The target is the chromosome partitioning protein ParB from Machinavirus, possibly just one domain of it. Its site combines a helical stretch with neighbouring strands and loops.

Target sequence: MGTYREGPESTVTHRSHDYSVDALLDIAERHSLVQIPVSRIEWILNETTLDDERVKNADTDYPIIVLHEGSLYIVLDGAHRLAKAVAEGRDTIAAKILVPANLPKPVR

Starting antibody Fv: VH: QVQLVQSGAEVRKPGASVKVSCKASGDNFSKILISWVRQAPGQGLEWMGSIFILYKMRAYAQKFQGRVTITADESTSTAYMELSSLRSEDTAIYYCARADDLDLEIDSWGKGTLVTVSS VL: DIQMTQSPSTLSASIGDRVTITCRASEGIEDYLAWYQQKPGKAPKLLIYKASNLESGAPSRFSGSGSGTDFTLTISSLQPDDFATYYCQQYYSPRFTFGGGTKLEIK

Predicted structure:
Amino acid sequence: MGTYREGPESTVTHRSHDYSVDALLDIAERHSLVQIPVSRIEWILNETTLDDERVKNADTDYPIIVLHEGSLYIVLDGAHRLAKAVAEGRDTIAAKILVPANLPKPVR
Amino acid sequence: QVQLVQSGAEVRKPGASVKVSCKASGDNFSKILISWVRQAPGQGLEWMGSIFILYKMRAYAQKFQGRVTITADESTSTAYMELSSLRSEDTAIYYCARADDLDLEIDSWGKGTLVTVSS
Amino acid sequence: DIQMTQSPSTLSASIGDRVTITCRASEGIEDYLAWYQQKPGKAPKLLIYKASNLESGAPSRFSGSGSGTDFTLTISSLQPDDFATYYCQQYYSPRFTFGGGTKLEIK
Repeated sequence: MGTYREGPESTVTHRSHDYSVDALLDIAERHSLVQIPVSRIEWILNETTLDDERVKNADTDYPIIVLHEGSLYIVLDGAHRLAKAVAEGRDTIAAKILVPANLPKPVR
Repeated sequence: QVQLVQSGAEVRKPGASVKVSCKASGDNFSKILISWVRQAPGQGLEWMGSIFILYKMRAYAQKFQGRVTITADESTSTAYMELSSLRSEDTAIYYCARADDLDLEIDSWGKGTLVTVSS
Repeated sequence: DIQMTQSPSTLSASIGDRVTITCRASEGIEDYLAWYQQKPGKAPKLLIYKASNLESGAPSRFSGSGSGTDFTLTISSLQPDDFATYYCQQYYSPRFTFGGGTKLEIK
């Protein structure tokens, strides 16, 4: 829709399961906004292919979605926002933190 | 309980590449993190990079970005590290090491592979 | 990347001594800190994880403490088997970094 995304961010894969980004966003609305150190999560960008224009135009006012599983923090949504925060030299980024029990039913 | 068996010593000339293997046995290969750590003669430990097998994700040290490639073959439970554009200062023992992919502390180490780079 | 500064680089001590080795992180890493012991010609061996948890099979004379940026490894009564090199390592991020090491020598 002007409101429906069919792009590369419509699902995210975690441990062999695919999750709807829209479902993650709906769940995350009820979670508190927190600041996460960029150093904790930037490692994901090593192998993430990003669109330079999307990074430049990213709106870091929208929190990223992060899964906390064991010792690991994994970005489920917002890689371009994270890349922008890194490029700006920011120490923290706004996030919503989920745990495995918060994950919706996978779509696949 | 997990054993890591590394390939044998290598000698290379500057500018060449080397590929070291690390076979993991005994455990669930898909749920581990394999890391590569090197140690030059008389020097400390230096992390090069890691691969999360199940996530199929890699992290590399900035120093080695662009020169190191870490891969894995689940069918043989083997991880690989390839270092290109070798220099004499790359002479070192190269260790593979494993952790649970969620806990991350390294709890098992291979015996190391000596790579010698000489003209 | 998170820098780990380890001190001292070399430490001479006698059997029976209490030994303390320090490790400082360039930013807060909570308690995601491991200590490794390495003897000459051998691979490193995990000694302490999560800053203060003794790995199974490690001698009880080893203890770890600290959180945030400042960490210590303590050997309460040094034994002959303890002469080795010790490394700290942060795993707060999957972009691991090691301290420079502390070589513990017989005085």

The site spans His14, Arg15, much of Pro37 to Glu47, and Glu69 to Ile74. Antibody residues carry H: (heavy) or L: (light), numbered sequentially along each chain; unprefixed residues are the target's. All structures and outcomes here are model predictions, untested by experiment. Each trial is compared with the parent, the best design so far, which stays unless a trial replaces it.

Q: H:Asp101 forms a salt bridge with Arg15, H:Leu104 grazes Leu72, and L:Asp31 has no steady contact. What happens with glutamate, serine and glutamate in their respective places?

A: The predicted effect is negative. The bridge survives and H:Ser104 hydrogen-bonds to Ser71, but L:Tyr32 loses its hydrogen bond to Arg40, a possible cost.

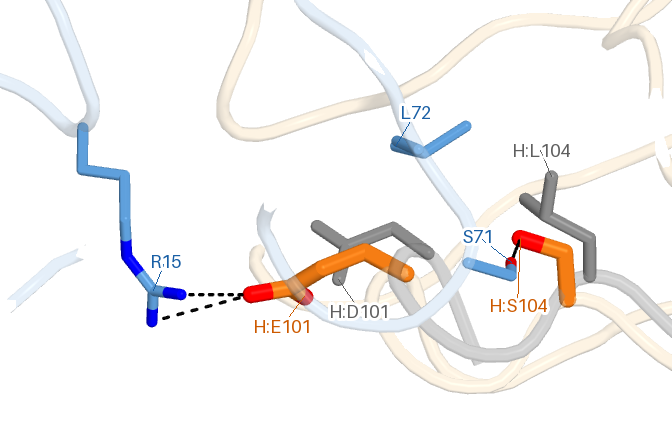
Glutamate in place of H:Asp101 and serine in place of H:Leu104, near Arg15, Ser71 and Leu72, with old side chains gray, new ones orange and target residues blue. Each close-up shows one of several predicted models, with close polar atoms joined by dashes; the discussion ignores those that don't recur across predictions.

Q: L:Tyr32 hydrogen-bonds to Arg40 and lies against it and Ser71. What about glutamate in its place?

A: This scores above the parent and replaces it. L:Glu32 forms a salt bridge with Arg40, whose positive charge probably favors a carboxylate over a neutral ring.

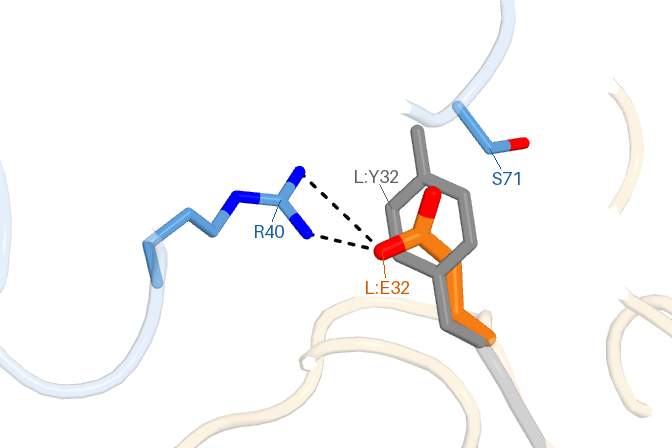
Glutamate in place of L:Tyr32, with Arg40 and Ser71.

Q: H:Asp103 brushes Ser71, and L:Ser93 hydrogen-bonds to the Ser39 backbone. What follows from isoleucine in place of the first and phenylalanine in place of the second?

A: The design is much less likely to bind, by the model. H:Ile103 makes a backbone hydrogen bond to Ser71, but the pose shifts. L:Phe93 meets Trp43 and Leu72 while H:Phe52 loses both, suggesting competition for one hydrophobic patch.

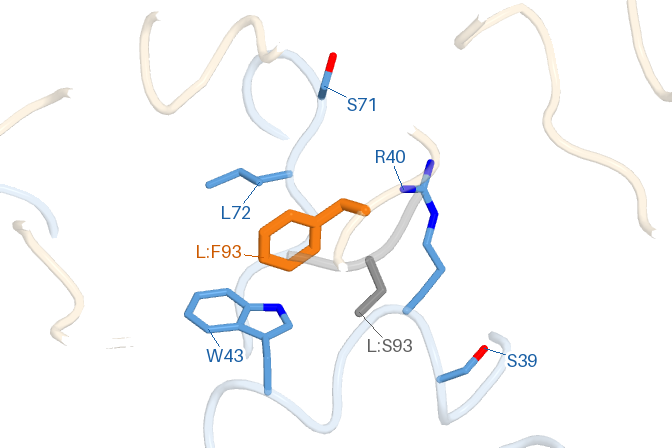
Phenylalanine in place of L:Ser93, with Ser39, Trp43 and Leu72.

Q: H:Phe52 rests on Trp43 and Leu72, H:Leu54 on Arg15, and L:Pro94 on Trp43. How do serine, asparagine and valine fare in their respective places?

A: They score far below the parent. Valine keeps Trp43, but serine has no steady contact and asparagine hardly reaches Arg15. Lost nonpolar packing is a plausible cause.

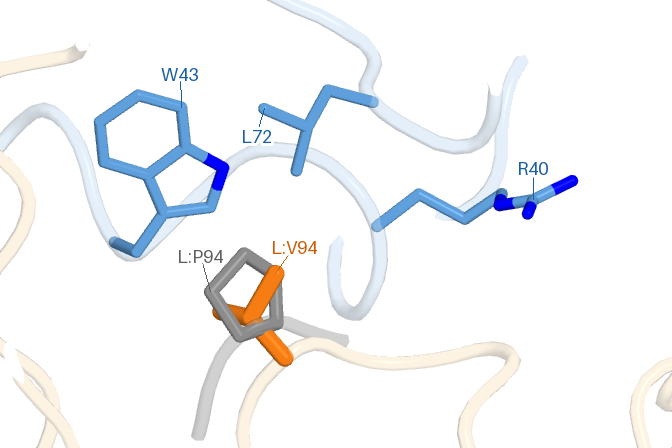
Valine in place of L:Pro94, with Arg40, Trp43 and Leu72.

Q: H:Arg58 forms a salt bridge with Glu47, L:Tyr92 contacts Arg40 by packing and a backbone hydrogen bond, and L:Arg95 touches Trp43 and hydrogen-bonds to Asn46. What if histidine, glutamine and leucine take their respective places?

A: The predicted effect is strongly negative. Histidine hydrogen-bonds to Glu47 without the bridge, while glutamine and leucine pack but lose those hydrogen bonds. Removing two positive charges near Glu42 and Glu47 may also hurt.

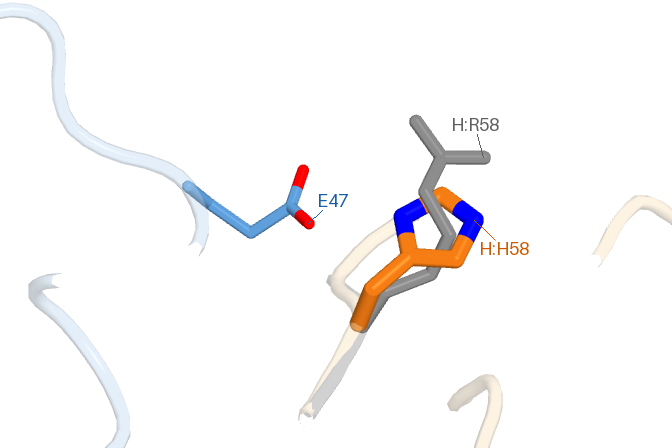
Histidine in place of H:Arg58, with Glu47.

Q: H:Ala59 skims Trp43 and Asn46, and L:Pro94 sits on Trp43. What about leucine in place of the alanine and valine in place of the proline?

A: The pair scores below the parent. Both touch Trp43, and leucine also packs against Asn46, but H:Tyr60 loses its backbone hydrogen bond to Asn46. Added bulk may disturb the fit.

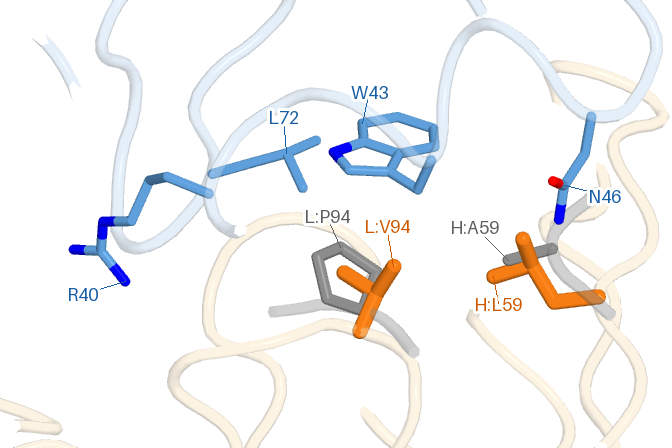
Valine in place of L:Pro94 and leucine in place of H:Ala59, with Trp43, Asn46 and Leu72.

Q: What does tryptophan do in place of L:Glu32, the salt-bridge partner of Arg40?

A: Binding becomes less likely, by the model. Tryptophan leans on Ser71 and the bridge is gone, supporting the idea that charge serves this position better than aromatic surface.

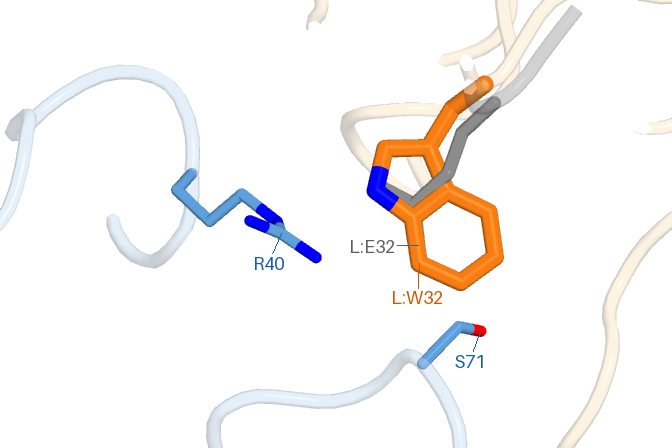
Tryptophan in place of L:Glu32, with Arg40 and Ser71.

Q: H:Lys31 grazes Arg15, H:Phe52 covers Trp43 and Leu72, and L:Ser93 bonds to the Ser39 backbone. What comes of tryptophan in place of each heavy-chain residue and phenylalanine in place of the serine?

A: The result scores far below the parent. H:Trp31 packs against Arg15, H:Trp52 keeps only Leu72, and L:Phe93 reaches Trp43, Leu72 and Tyr73. The large rings may crowd the same patch.

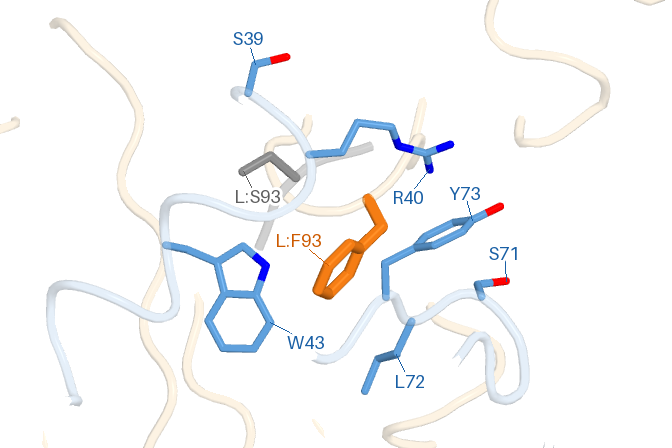
Phenylalanine in place of L:Ser93, with Trp43, Leu72 and Tyr73.

Q: H:Leu33 has no steady contact, H:Met57 touches Trp43 and Ile74, and H:Asp103 brushes Ser71. How about alanine, lysine and serine in their respective places?

A: The predicted effect is positive, and this becomes the parent. Alanine stays off the target, lysine keeps methionine's contacts and adds Ile44, and serine makes a backbone hydrogen bond to Ser71. Lysine's long stem can pack much like methionine, and its charge may suit nearby Glu47, but no change can be credited alone.

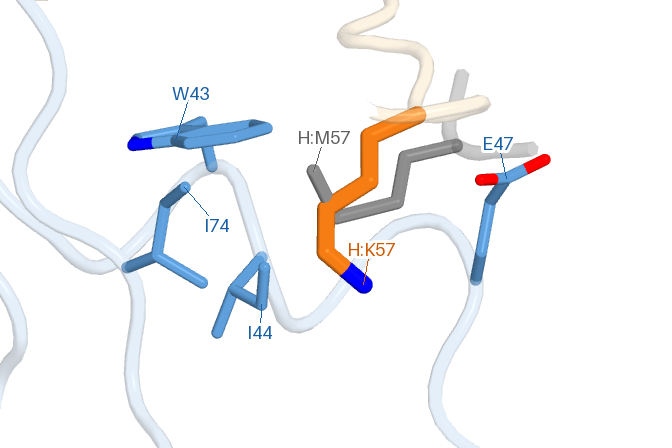
Lysine in place of H:Met57, with Trp43, Ile44, Glu47 and Ile74.

Q: H:Phe52 lies on Trp43 and Leu72, L:Tyr92 on Arg40, and L:Ser93 bonds to Ser39. What if isoleucine, phenylalanine and threonine take their respective places?

A: By the model, binding is far less likely. Isoleucine and phenylalanine keep the old partners, while threonine packs against Ser39 and Arg40 without the hydrogen bond. These modest differences do not readily explain the drop.

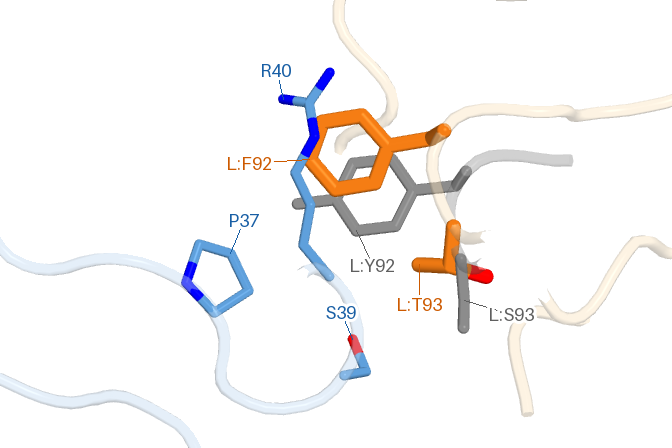
Phenylalanine in place of L:Tyr92 and threonine in place of L:Ser93, with Pro37, Ser39 and Arg40.

Q: L:Pro94 now touches both Trp43 and Leu72. What about isoleucine in its place?

A: The predicted effect is strongly negative. Isoleucine keeps only Trp43. Both valine-containing designs also fell, so proline's compact ring and constrained backbone probably help this loop fit.

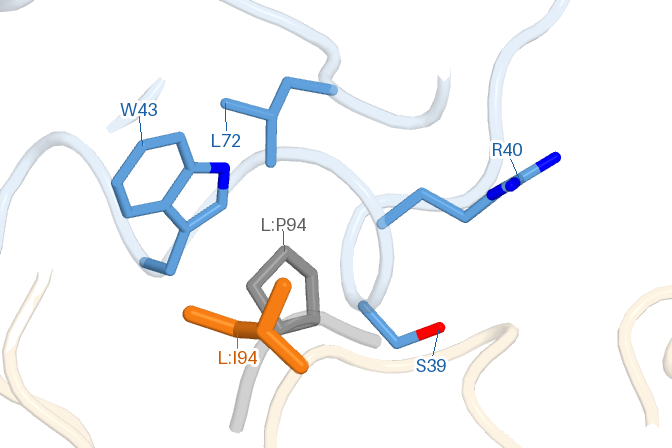
Isoleucine in place of L:Pro94, with Trp43 and Leu72.

Q: H:Ala59 touches Trp43, while H:Leu102 and H:Ser103 make backbone hydrogen bonds to Ser71. How do leucine, tyrosine and threonine fare in their respective places?

A: Together they score far below the parent. The Ser71 bonds persist, leucine adds Asn46, and tyrosine adds Glu69 and Gly70. Yet H:Phe52 loses Leu72, and H:Tyr55 stops packing against His14 and Arg15, so the larger residues may displace their neighbours.

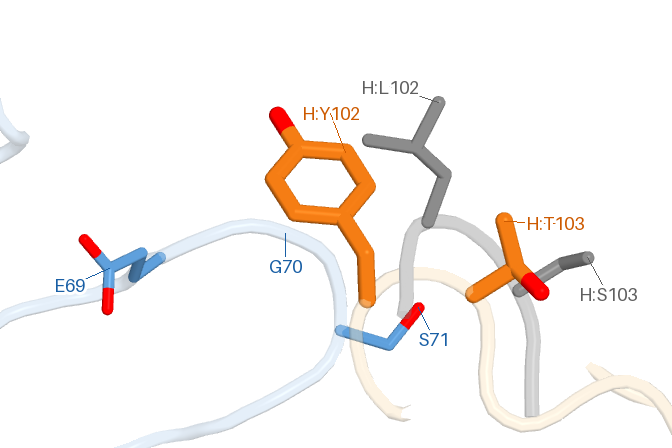
Tyrosine in place of H:Leu102 and threonine in place of H:Ser103, with Glu69, Gly70 and Ser71.

Q: L:Tyr92 lies against Arg40 and hydrogen-bonds to it through the backbone. What does asparagine do in its place?

A: It leaves the design much less likely to bind, by the model. Both contacts remain, though H:Ser103 loses its bond to Ser71. A small amide probably covers arginine less well than tyrosine does, consistent with the earlier glutamine design.

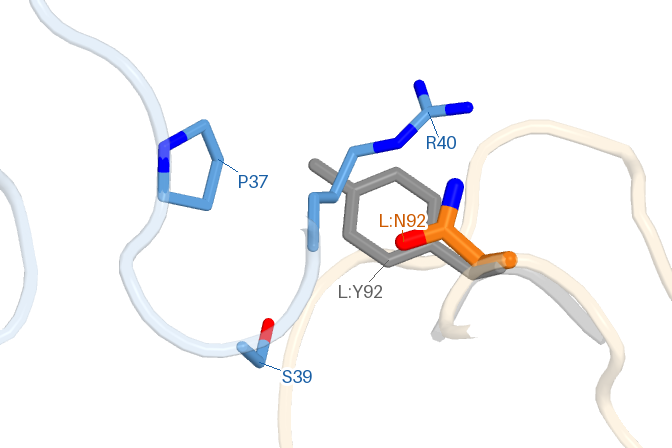
Asparagine in place of L:Tyr92, with Pro37, Ser39 and Arg40.

Q: L:Glu32 pairs with Arg40, and L:Ser93 bonds to Ser39. What about aspartate in place of the glutamate and leucine in place of the serine?

A: The pair scores far below the parent. Aspartate keeps the salt bridge, but leucine moves onto Trp43 and Leu72, the pose shifts, and H:Phe52 loses Leu72. The resemblance to L:Phe93 suggests bulk is the problem, though aspartate may contribute.

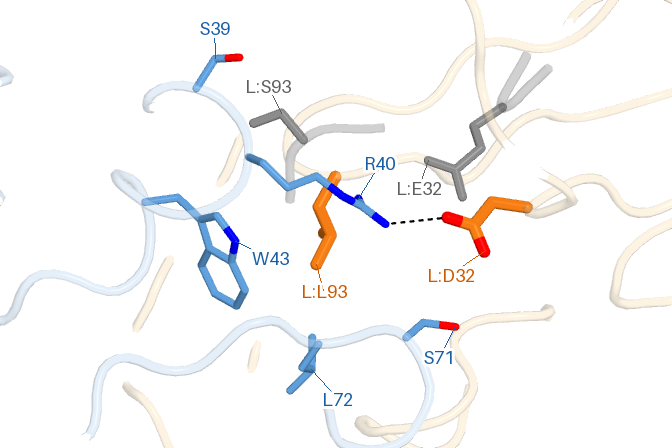
Leucine in place of L:Ser93 and aspartate in place of L:Glu32, with Arg40, Trp43 and Leu72.

Q: What happens with just alanine in place of L:Ser93, which hydrogen-bonds to the Ser39 backbone?

A: The predicted effect is neutral, and serine stays. Alanine simply rests against Ser39. Small size therefore seems to matter more here than the hydrogen bond.

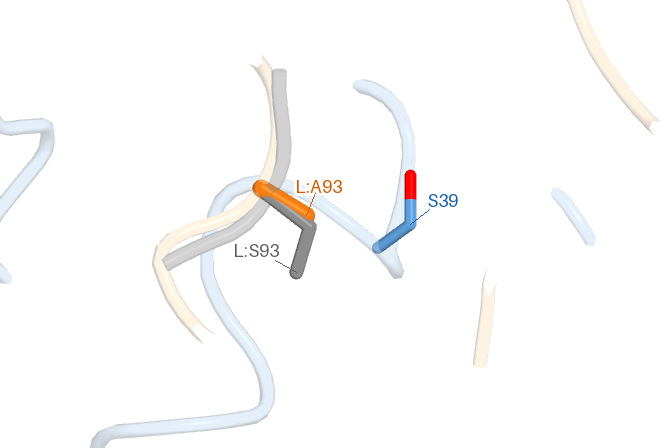
Alanine in place of L:Ser93, with Ser39.

Q: H:Lys56 grazes Ser16 and Glu47, and H:Ile106 has no steady contact. What about aspartate in place of the lysine and phenylalanine in place of the isoleucine?

A: This scores above the parent and takes over. Aspartate only skims Glu47 and phenylalanine stays off the target, so the contacts leave the gain unexplained.

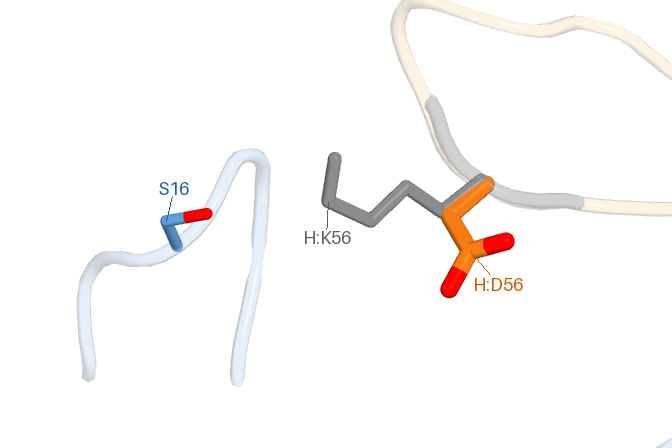
Aspartate in place of H:Lys56, with Ser16.

Q: H:Tyr55 spans His14, Arg15, Glu69, Leu72 and Ile74, while H:Ser103 bonds to Ser71. What follows from lysine in place of the tyrosine and tyrosine in place of the serine?

A: The predicted effect is strongly negative. Lysine keeps most of the packing but puts a positive charge beside Arg15. H:Tyr103 hardly touches Ser71, and H:Asp101 loses its backbone bond there. Repulsion, disturbed backbone pairing or both could be responsible.

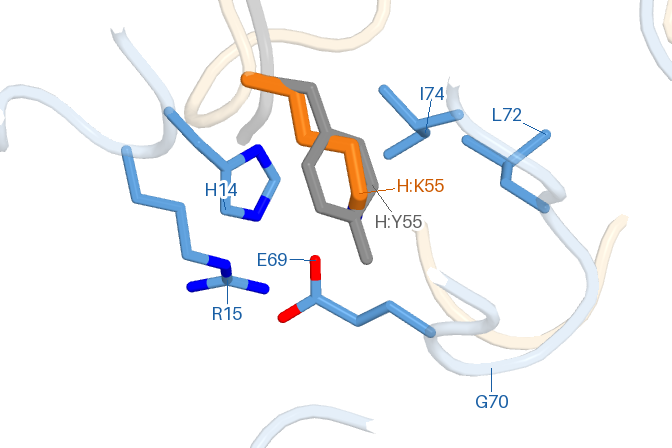
Lysine in place of H:Tyr55, with His14, Arg15, Glu69, Leu72 and Ile74.

Q: What about asparagine in place of H:Tyr55, with its spread of contacts from His14 to Ile74?

A: It scores about level with the parent, which stays. Asparagine keeps Leu72 and Ile74 and hydrogen-bonds to Glu69's side chain and backbone, perhaps making up for the lost ring.

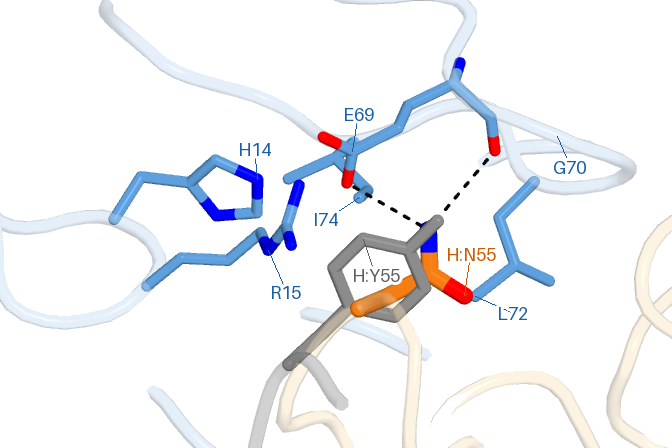
Asparagine in place of H:Tyr55, with Glu69, Leu72 and Ile74.

The best design carries L:Glu32, H:Ala33, H:Asp56, H:Lys57, H:Ser103 and H:Phe106. It scores far above the start, with a confidently predicted interface.

Final sequence: VH: QVQLVQSGAEVRKPGASVKVSCKASGDNFSKIAISWVRQAPGQGLEWMGSIFILYDKRAYAQKFQGRVTITADESTSTAYMELSSLRSEDTAIYYCARADDLSLEFDSWGKGTLVTVSS VL: DIQMTQSPSTLSASIGDRVTITCRASEGIEDELAWYQQKPGKAPKLLIYKASNLESGAPSRFSGSGSGTDFTLTISSLQPDDFATYYCQQYYSPRFTFGGGTKLEIK

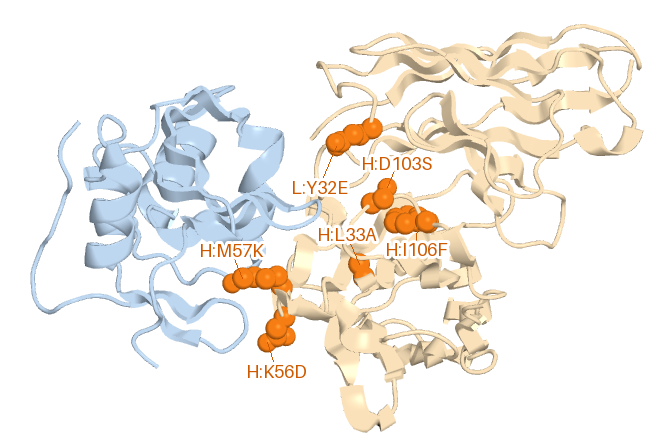
The final complex, with the target pale blue, the antibody pale orange and side chains that differ from the start as orange spheres.

For this target, the predictions favor acidic partners for Arg40, here L:Glu32 and L:Glu30, with L:Tyr92 lying alongside. Trp43 and Leu72 want snug nonpolar cover from H:Phe52 and L:Pro94, flanked by the long stems of H:Lys57 and L:Arg95 on Trp43. H:Arg58 supplies a positive partner for Glu47, H:Tyr60 and H:Gln65 hydrogen-bond to Asn46, and H:Asp101 through H:Ser103 hold Ser71 by backbone hydrogen bonds. H:55 accepts a broad ring or a neutral amide, while L:93 is best kept to serine or alanine.

The predictions argue against replacing L:Pro94, shrinking L:Tyr92 or trading the charge at L:32 for a ring. Less certainly, since these changes came in combinations, they disfavor bulk at L:93 or H:59, substitutes for H:Phe52, and a positive charge at H:55 beside Arg15.